The target is the rod shape-determining protein RodA from Neisseriaceae.

Target sequence: MQFNDQTPLAPVAIDSYTAGEIIINQTAYTHNVQLGDNVALFAHASPHDLTLADFQAALHAGAQIILIGTGEKQQFLSPKLAAALSAHGAALECMTTAAACRTYALLASEGRRVWAWLWV

Starting nanobody (VHH) sequence, numbered sequentially along the chain: EVQLVESGGGLVQPGGSLRLSCAASGFTLNGLYYIHWVRRAPGKGEELVARILLSIGATYYADSVKGRFTISADISKNTAYLQMNSLRVEDTAVYYCARQKFGASFSPGFGAADHWGQGTLVTVSS

Computed backbone of the complex, before any changes:
């Protein structure tokens, strides 16, 4: 008899966001989070610290949308970075973290390949 | 056919208010589309003033207008608005609305806008 104990991969599901705290799959995070296949922490202090190298795993995974939640105030990243990501098939989209959380949930529910970097 | 038609520009004194309208047809504002307000002042390039992704409730304002301008939309009229309060001489420009599909950006801001209105002139002077 073969036991097939498949725990379904919990989708990365954002439960709530307020400034300073994001709850994902009922776990609270108070640091910046990167959402891809899993939740990971990252240490960049500012969205302007991101470079193309930060997105290599997302590009390898075939992400079509790179979503940046820039905190409480929306910021735009460099056109050079956006063009580089576009050349690799990924659209760079920047907005506040609150808006990014709503956008991520919508895109994930539609089965889109989105990876997110969220300043909490 | 996608069309954007701006209206509501005019002459106003410093400190005054105007509301610009952007009537959209050929698509619904509640789709995954950014609506941008972009202005061009005499002798200057284009500046992204404000934008909205209505379906998500995401807004952006340039630092030069934050706290004075408000972008909004009325889905039932398929019309976006820019409420401009506490107007300054520096706000004098032709104001355009523009549409951009979400996920089509290969340049930050409004560089992937695919449809533009004809513009409406706002003049702020004594």
């Amino acid at each position: 008899m073969q036991f097939n104990d498949q725990t379904p991969l919990a989708p990365v599901a954002i439960d709530s966001y307020t400034a300073g705290e994001i709850i994902i799959n009922q776990t609270a995070y108070t640091h910046n989070v990167q959402l891809g296949d899993n939740v990971a922490l990252f240490a960049h202090a500012s969205p302007h610290d991101l470079t193309l190298a930060d997105f290599q795993a997302a590009l390898h995974a075939g992400a079509q949308i790179i979503l940046i939640g820039t905190g409480e105030k929306q910021q735009f990243l460099s056109p050079k970075l956006a063009a580089a990501l576009s050349a690799h098939g990924a659209a760079l989209e920047c907005m506040t973290t609150a808006a990014a959380c709503r956008t991520y949930a919508l895109l994930a529910s539609e089965g889109r390949r989105v990876w997110a970097w969220l300043w909490v | 056919e996608v069309q954007l038609v701006e209206s509501g520009g005019g002459l106003v004194q410093p400190g005054g208010s105007l509301r610009l309208s952007c009537a959209a047809s050929g698509f619904t504002l509640n789709g995954l589309y950014y609506i941008h307000w972009v202005r061009r002042a005499p002798g200057k390039g284009e500046e992204l003033v404000a934008r909205i992704l209505l379906s998500i409730g995401a807004t952006y304002y340039a630092d030069s207008v934050k706290g004075r301008f408000t972008i909004s939309a009325d889905i039932s009229k398929n019309t976006a608005y820019l409420q401009m309060n506490s107007l300054r001489v520096e706000d004098t420009a032709v104001y355009y609305c523009a549409r951009q599909k979400f996920g089509a950006s290969f340049s930050p801001g409004f560089g992937a806008a695919d449809h533009w209105g004809q513009g409406t002139l706002v003049t702020v002077s004594s």

All structures and changes in binding described here come from computational prediction, and none has been measured experimentally.

Step 1 introduces Y34L in the binder's CDR1, and the variant comes out far behind the starting design in the prediction. Y34 lies against target E93 and forms a hydrogen bond with it, whereas the leucine variant cannot be placed reliably on the target. Leucine lacks both the ring and the hydroxyl, which suggests that the tyrosine's reach and polar tip matter beside this carboxylate. The starting sequence remains the working design.

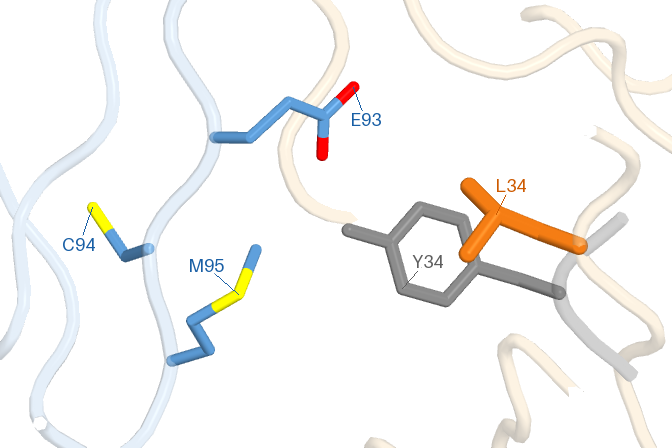
Y34L beside target E93, C94 and M95, with the old side chain in gray, the new one in orange and target residues in blue. The close-ups each come from a single predicted structure, whose polar contacts are dashed; the discussion ignores those that don't recur across predictions.

In step 2, the neighboring mutation Y33L comes out ahead. Neither residue makes a lasting contact with the target, and elsewhere binder I56 loses its packing against target T103, so the contacts do not explain the gain. Y33L enters the working design.

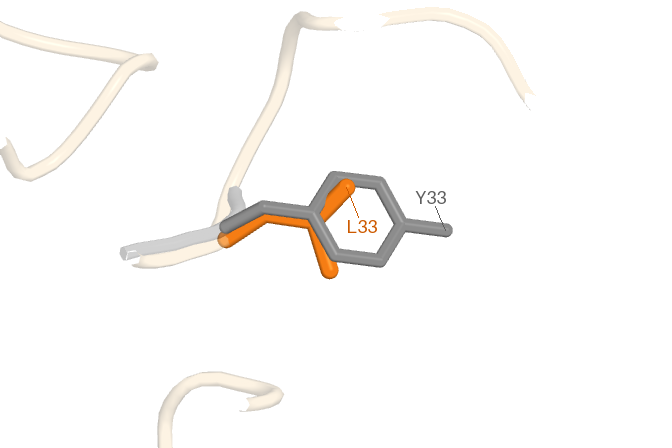
Y33L, with no target residue near enough to be drawn.

Step 3 combines L32E, R51D, L53Q and G109W, and falls far behind the working design. Beforehand, binder L32 rests on target L106, while R51 in CDR2 lies against target F76 and hydrogen-bonds to the backbone of C94. Binder L53 only grazes target M95 and T103, as binder G109 does F76. The variant has no reliable binding pose and is dropped. New negative charges beside nonpolar residues may be responsible, but no single mutation can be blamed.

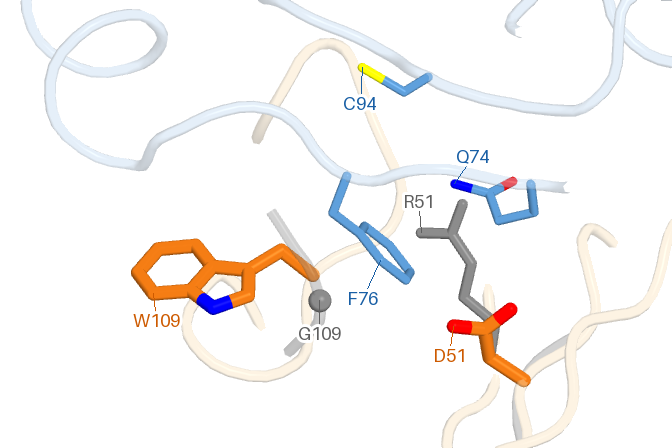
R51D and G109W, overlaid on the earlier design's pose, with target Q74, F76 and C94.

With I56T in CDR2, step 4 comes out behind in the prediction. The isoleucine packs against A99 and R102 on a target helix. Threonine contacts R102 and T103 and adds a backbone hydrogen bond to R102, but leaves A99. The larger, nonpolar side chain seems to suit this surface better, and I56 stays.

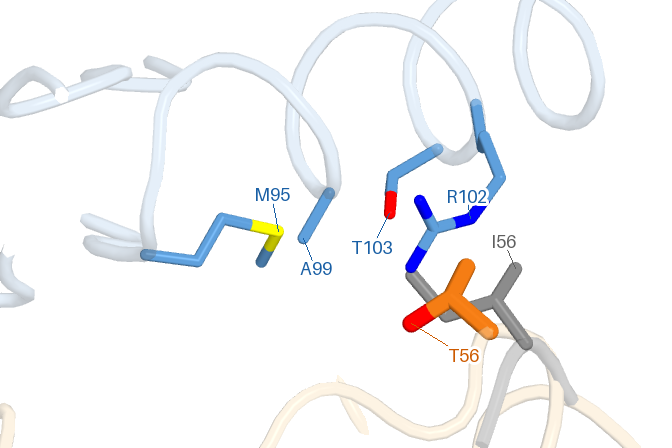
I56T near target M95, A99, R102 and T103.

Step 5, F106A in CDR3, finishes about level with the working design. The phenylalanine sits against target A83, whereas alanine only brushes A82 and S86 on the same helix. A salt bridge also appears between binder D63 and target K73. The ring seems dispensable in this setting, but the mutation is not carried forward.

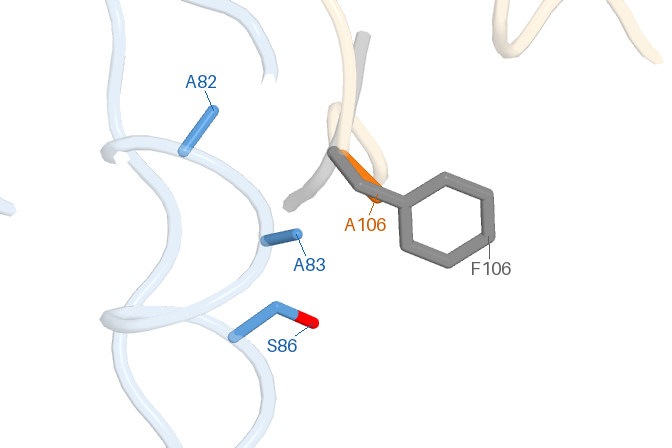
F106A beside target A82, A83 and S86.

The CDR3 mutation G103S leaves step 6 far behind. G103 hydrogen-bonds through its backbone to target E93, and with serine there is no dependable pose for the complex. The loop may need a backbone shape that favors glycine, or there may be no room for a side chain. G103 is retained.

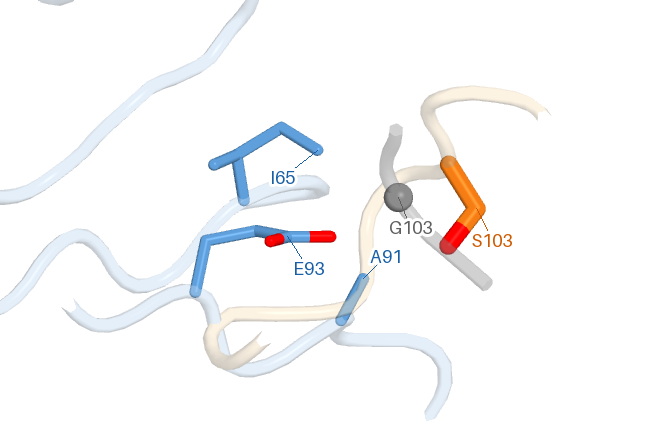
G103S, overlaid on the earlier design's pose, with target I65, A91 and E93.

Step 7 tests F106I, and the prediction is essentially unchanged. Packing against target A83 gives way to glancing contact with P79, A82 and A83, and binder I56 loses its contact with target A99. As with alanine, the position appears tolerant of a different nonpolar side chain. The working design keeps F106.

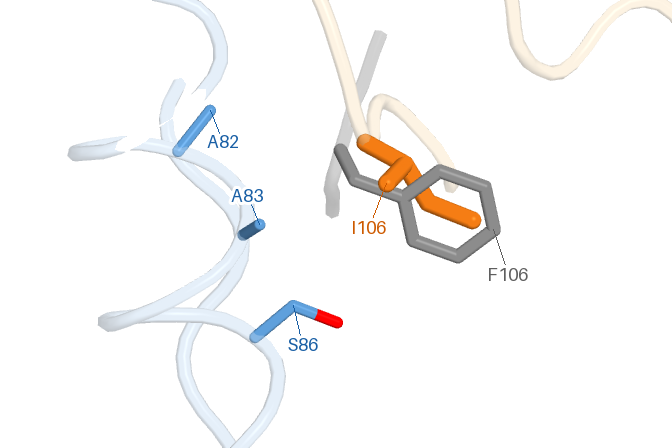
F106I beside target A82, A83 and S86.

In step 8, F102S in CDR3 comes out far behind. F102 spans I65 and E93 on the target's strands and T103 and L107 on a helix, and without it the binder has no well-defined placement. A small polar serine probably cannot fill this largely nonpolar site. The mutation is discarded.

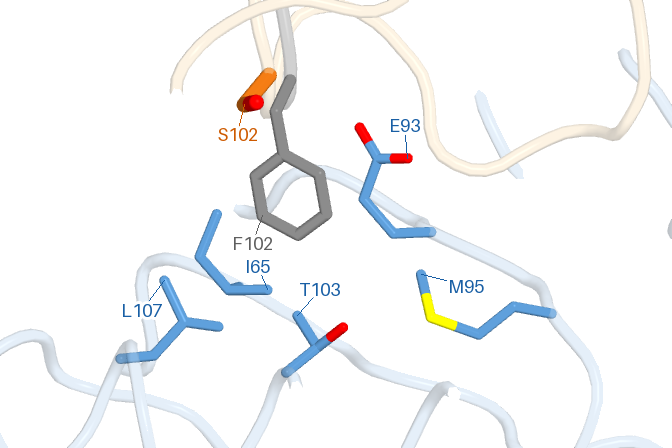
F102S, overlaid on the earlier design's pose, with target I65, E93, M95, T103 and L107.

Step 9 changes CDR3 with F102N, G103R, S105L and G109F, and it too lands far behind. In the working design, F102 occupies the site around target I65 and L107, G103 bonds to target E93, S105 bonds to target S86, and G109 skims target F76. No trustworthy pose remains in the variant, which is set aside. Given steps 6 and 8, replacing F102 and G103 could suffice to explain this, although the individual effects cannot be separated.

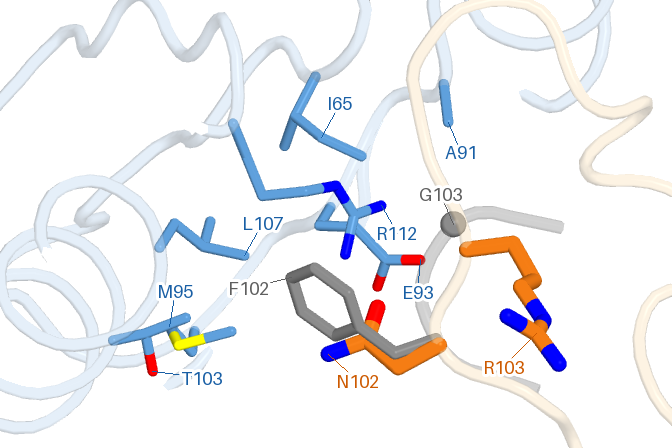
F102N and G103R, overlaid on the earlier design's pose, with target residues including I65, E93, L107 and R112.

Step 10 makes S105L alone and comes out ahead in the prediction. Serine touches and hydrogen-bonds to target S86. Leucine gives up that bond but extends across S86, G89, A90 and A91, where the helix leads through a loop into a strand. Elsewhere, binder L48 gains packing against target F76, and binder F106 gains a backbone hydrogen bond to S86 and takes over from binder P108 against target P79. Covering these small residues with a nonpolar side chain appears to be worth more than the serine's bond, a benefit that was not visible in step 9. S105L joins the working design.

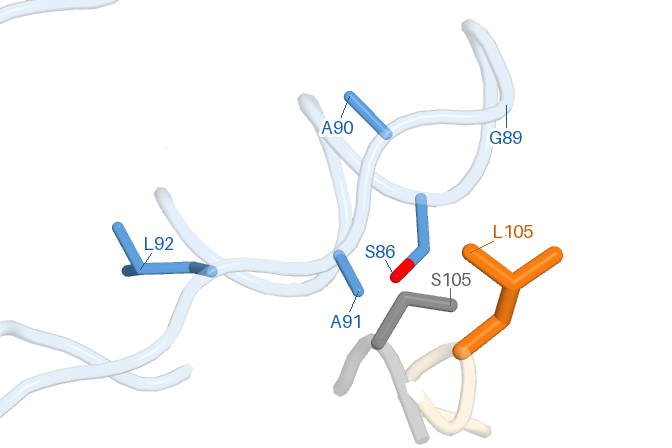
S105L with target S86, G89, A90, A91 and L92.

R51G in CDR2 puts step 11 behind. The arginine now hydrogen-bonds to target Q74 and the backbone of C94, while glycine holds no persistent contact. Binder K66 also comes close to the like-charged target K73. Loss of the long hydrogen-bond donor is the likely cause, perhaps with some added repulsion, and R51 is kept.

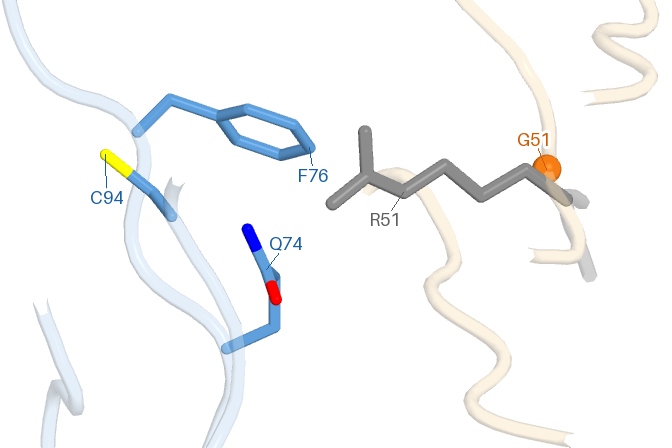
R51G near target Q74, F76 and C94.

Step 12, K101R in CDR3, comes out roughly even. Both side chains are positively charged and make only marginal contact with target E93, consistent with a neutral exchange. The working design is unchanged.

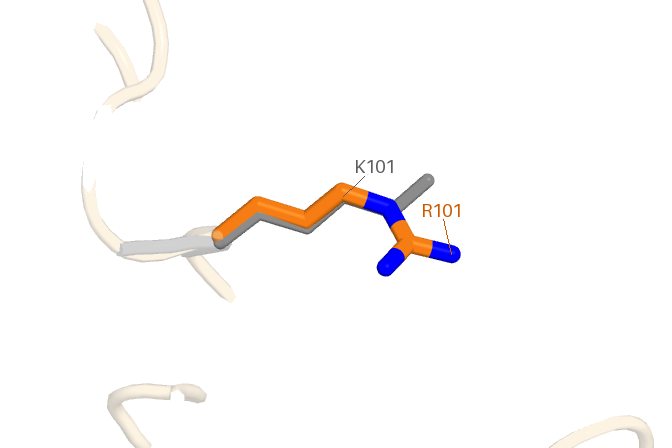
K101R, with no target residue close enough to be shown.

Step 13 brings together N30S, L105S, F106W and A112G, and trails the working design. Binder positions 30 and 112 have no stable target contact before or after. W106 keeps the packing against target A82 and A83 and the backbone bond to S86, but loses P79. S105 barely reaches S86 and gives up the leucine's contacts with G89, A90 and A91. Step 10 points to this reversal as the likeliest cause, and the combination is not adopted.

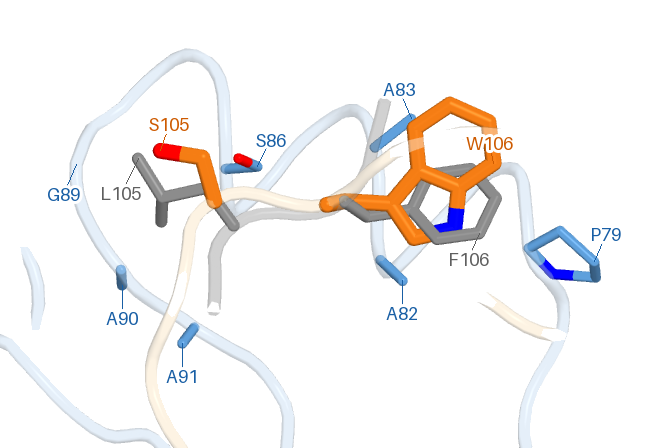
F106W and L105S with target P79, A82, A83, S86, G89, A90 and A91.

In step 14, G103F comes out far behind in the prediction. Where glycine makes its backbone bond to target E93, the phenylalanine variant yields no credible pose. Since a small polar side chain and a large aromatic one fare alike, the requirement seems to be for glycine itself, which stays.

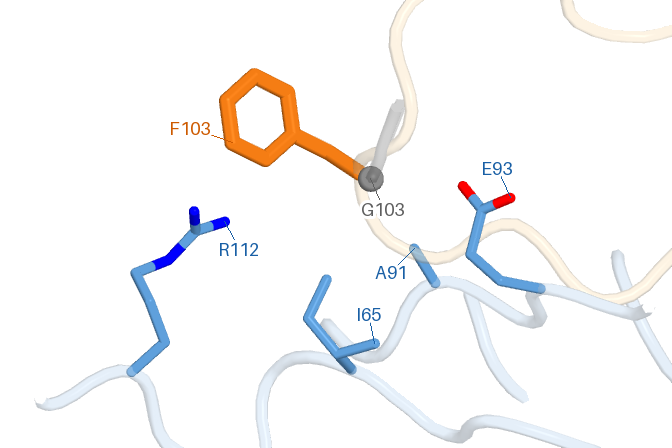
G103F, overlaid on the earlier design's pose, with target I65, A91, E93 and R112.

Step 15 combines S55G, K101R, F106W and A112G, and comes out ahead. In CDR2, G55 loses the serine's faint contact with target L106. Binder R101 still only grazes target E93, and position 112 still has no steady contact. W106 retains target A82, A83 and the backbone bond to S86 but not P79, while binder L105 loses target A91. These contacts do not account for the gain, and no one mutation can be credited. Because F106W and A112G also appear in step 13, the result fits the view that losing L105 was the cost there. All four mutations are carried forward.

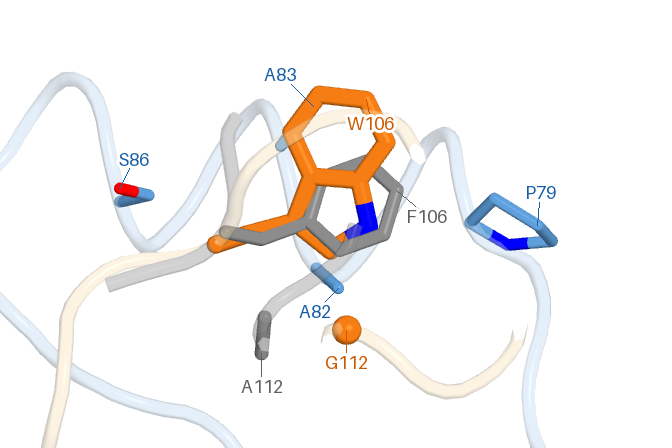
F106W and A112G, with target P79, A82, A83 and S86.

The step 15 variant is the best overall and comes out far ahead of the start in the prediction, with a confidently modelled interface. It carries Y33L, S55G, K101R, S105L, F106W and A112G.

Final sequence: EVQLVESGGGLVQPGGSLRLSCAASGFTLNGLLYIHWVRRAPGKGEELVARILLGIGATYYADSVKGRFTISADISKNTAYLQMNSLRVEDTAVYYCARQRFGALWSPGFGGADHWGQGTLVTVSS

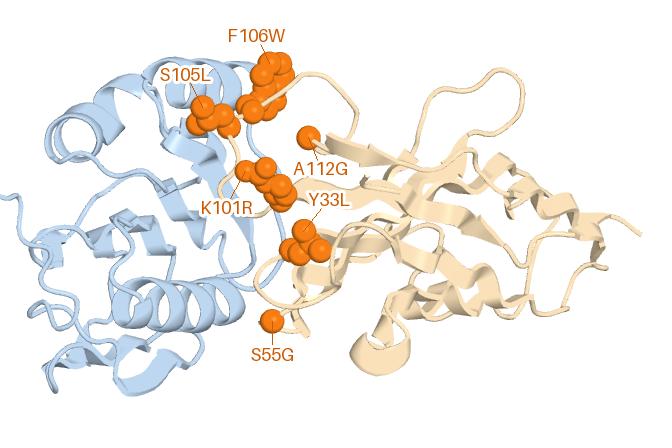
The final complex, with the target in pale blue, the binder in pale orange and side chains that differ from the start as orange spheres.

The predictions favor a binder built around target E93 and the nonpolar surface beside it. On the binder, this means a tyrosine at 34 to hydrogen-bond with E93, a glycine at 103 whose backbone does the same, and a large hydrophobic residue, here phenylalanine, at 102 against target I65, T103 and L107. They also favor arginine at 51, reaching target Q74 and the C94 backbone, isoleucine over threonine at 56 along the target helix, and leucine over serine at 105 across target S86, G89 and A90. Further packing comes from binder L32 on target L106, L53 on M95, and L48 and Y60 on F76, although none of these is tested alone. Binder position 106 accepts nonpolar residues of varied size, and 101 takes lysine or arginine. The changes to avoid are adding a side chain at 103, removing the aromatic residues at 34 or 102, stripping away the arginine at 51, and placing small polar residues at 56 or 105.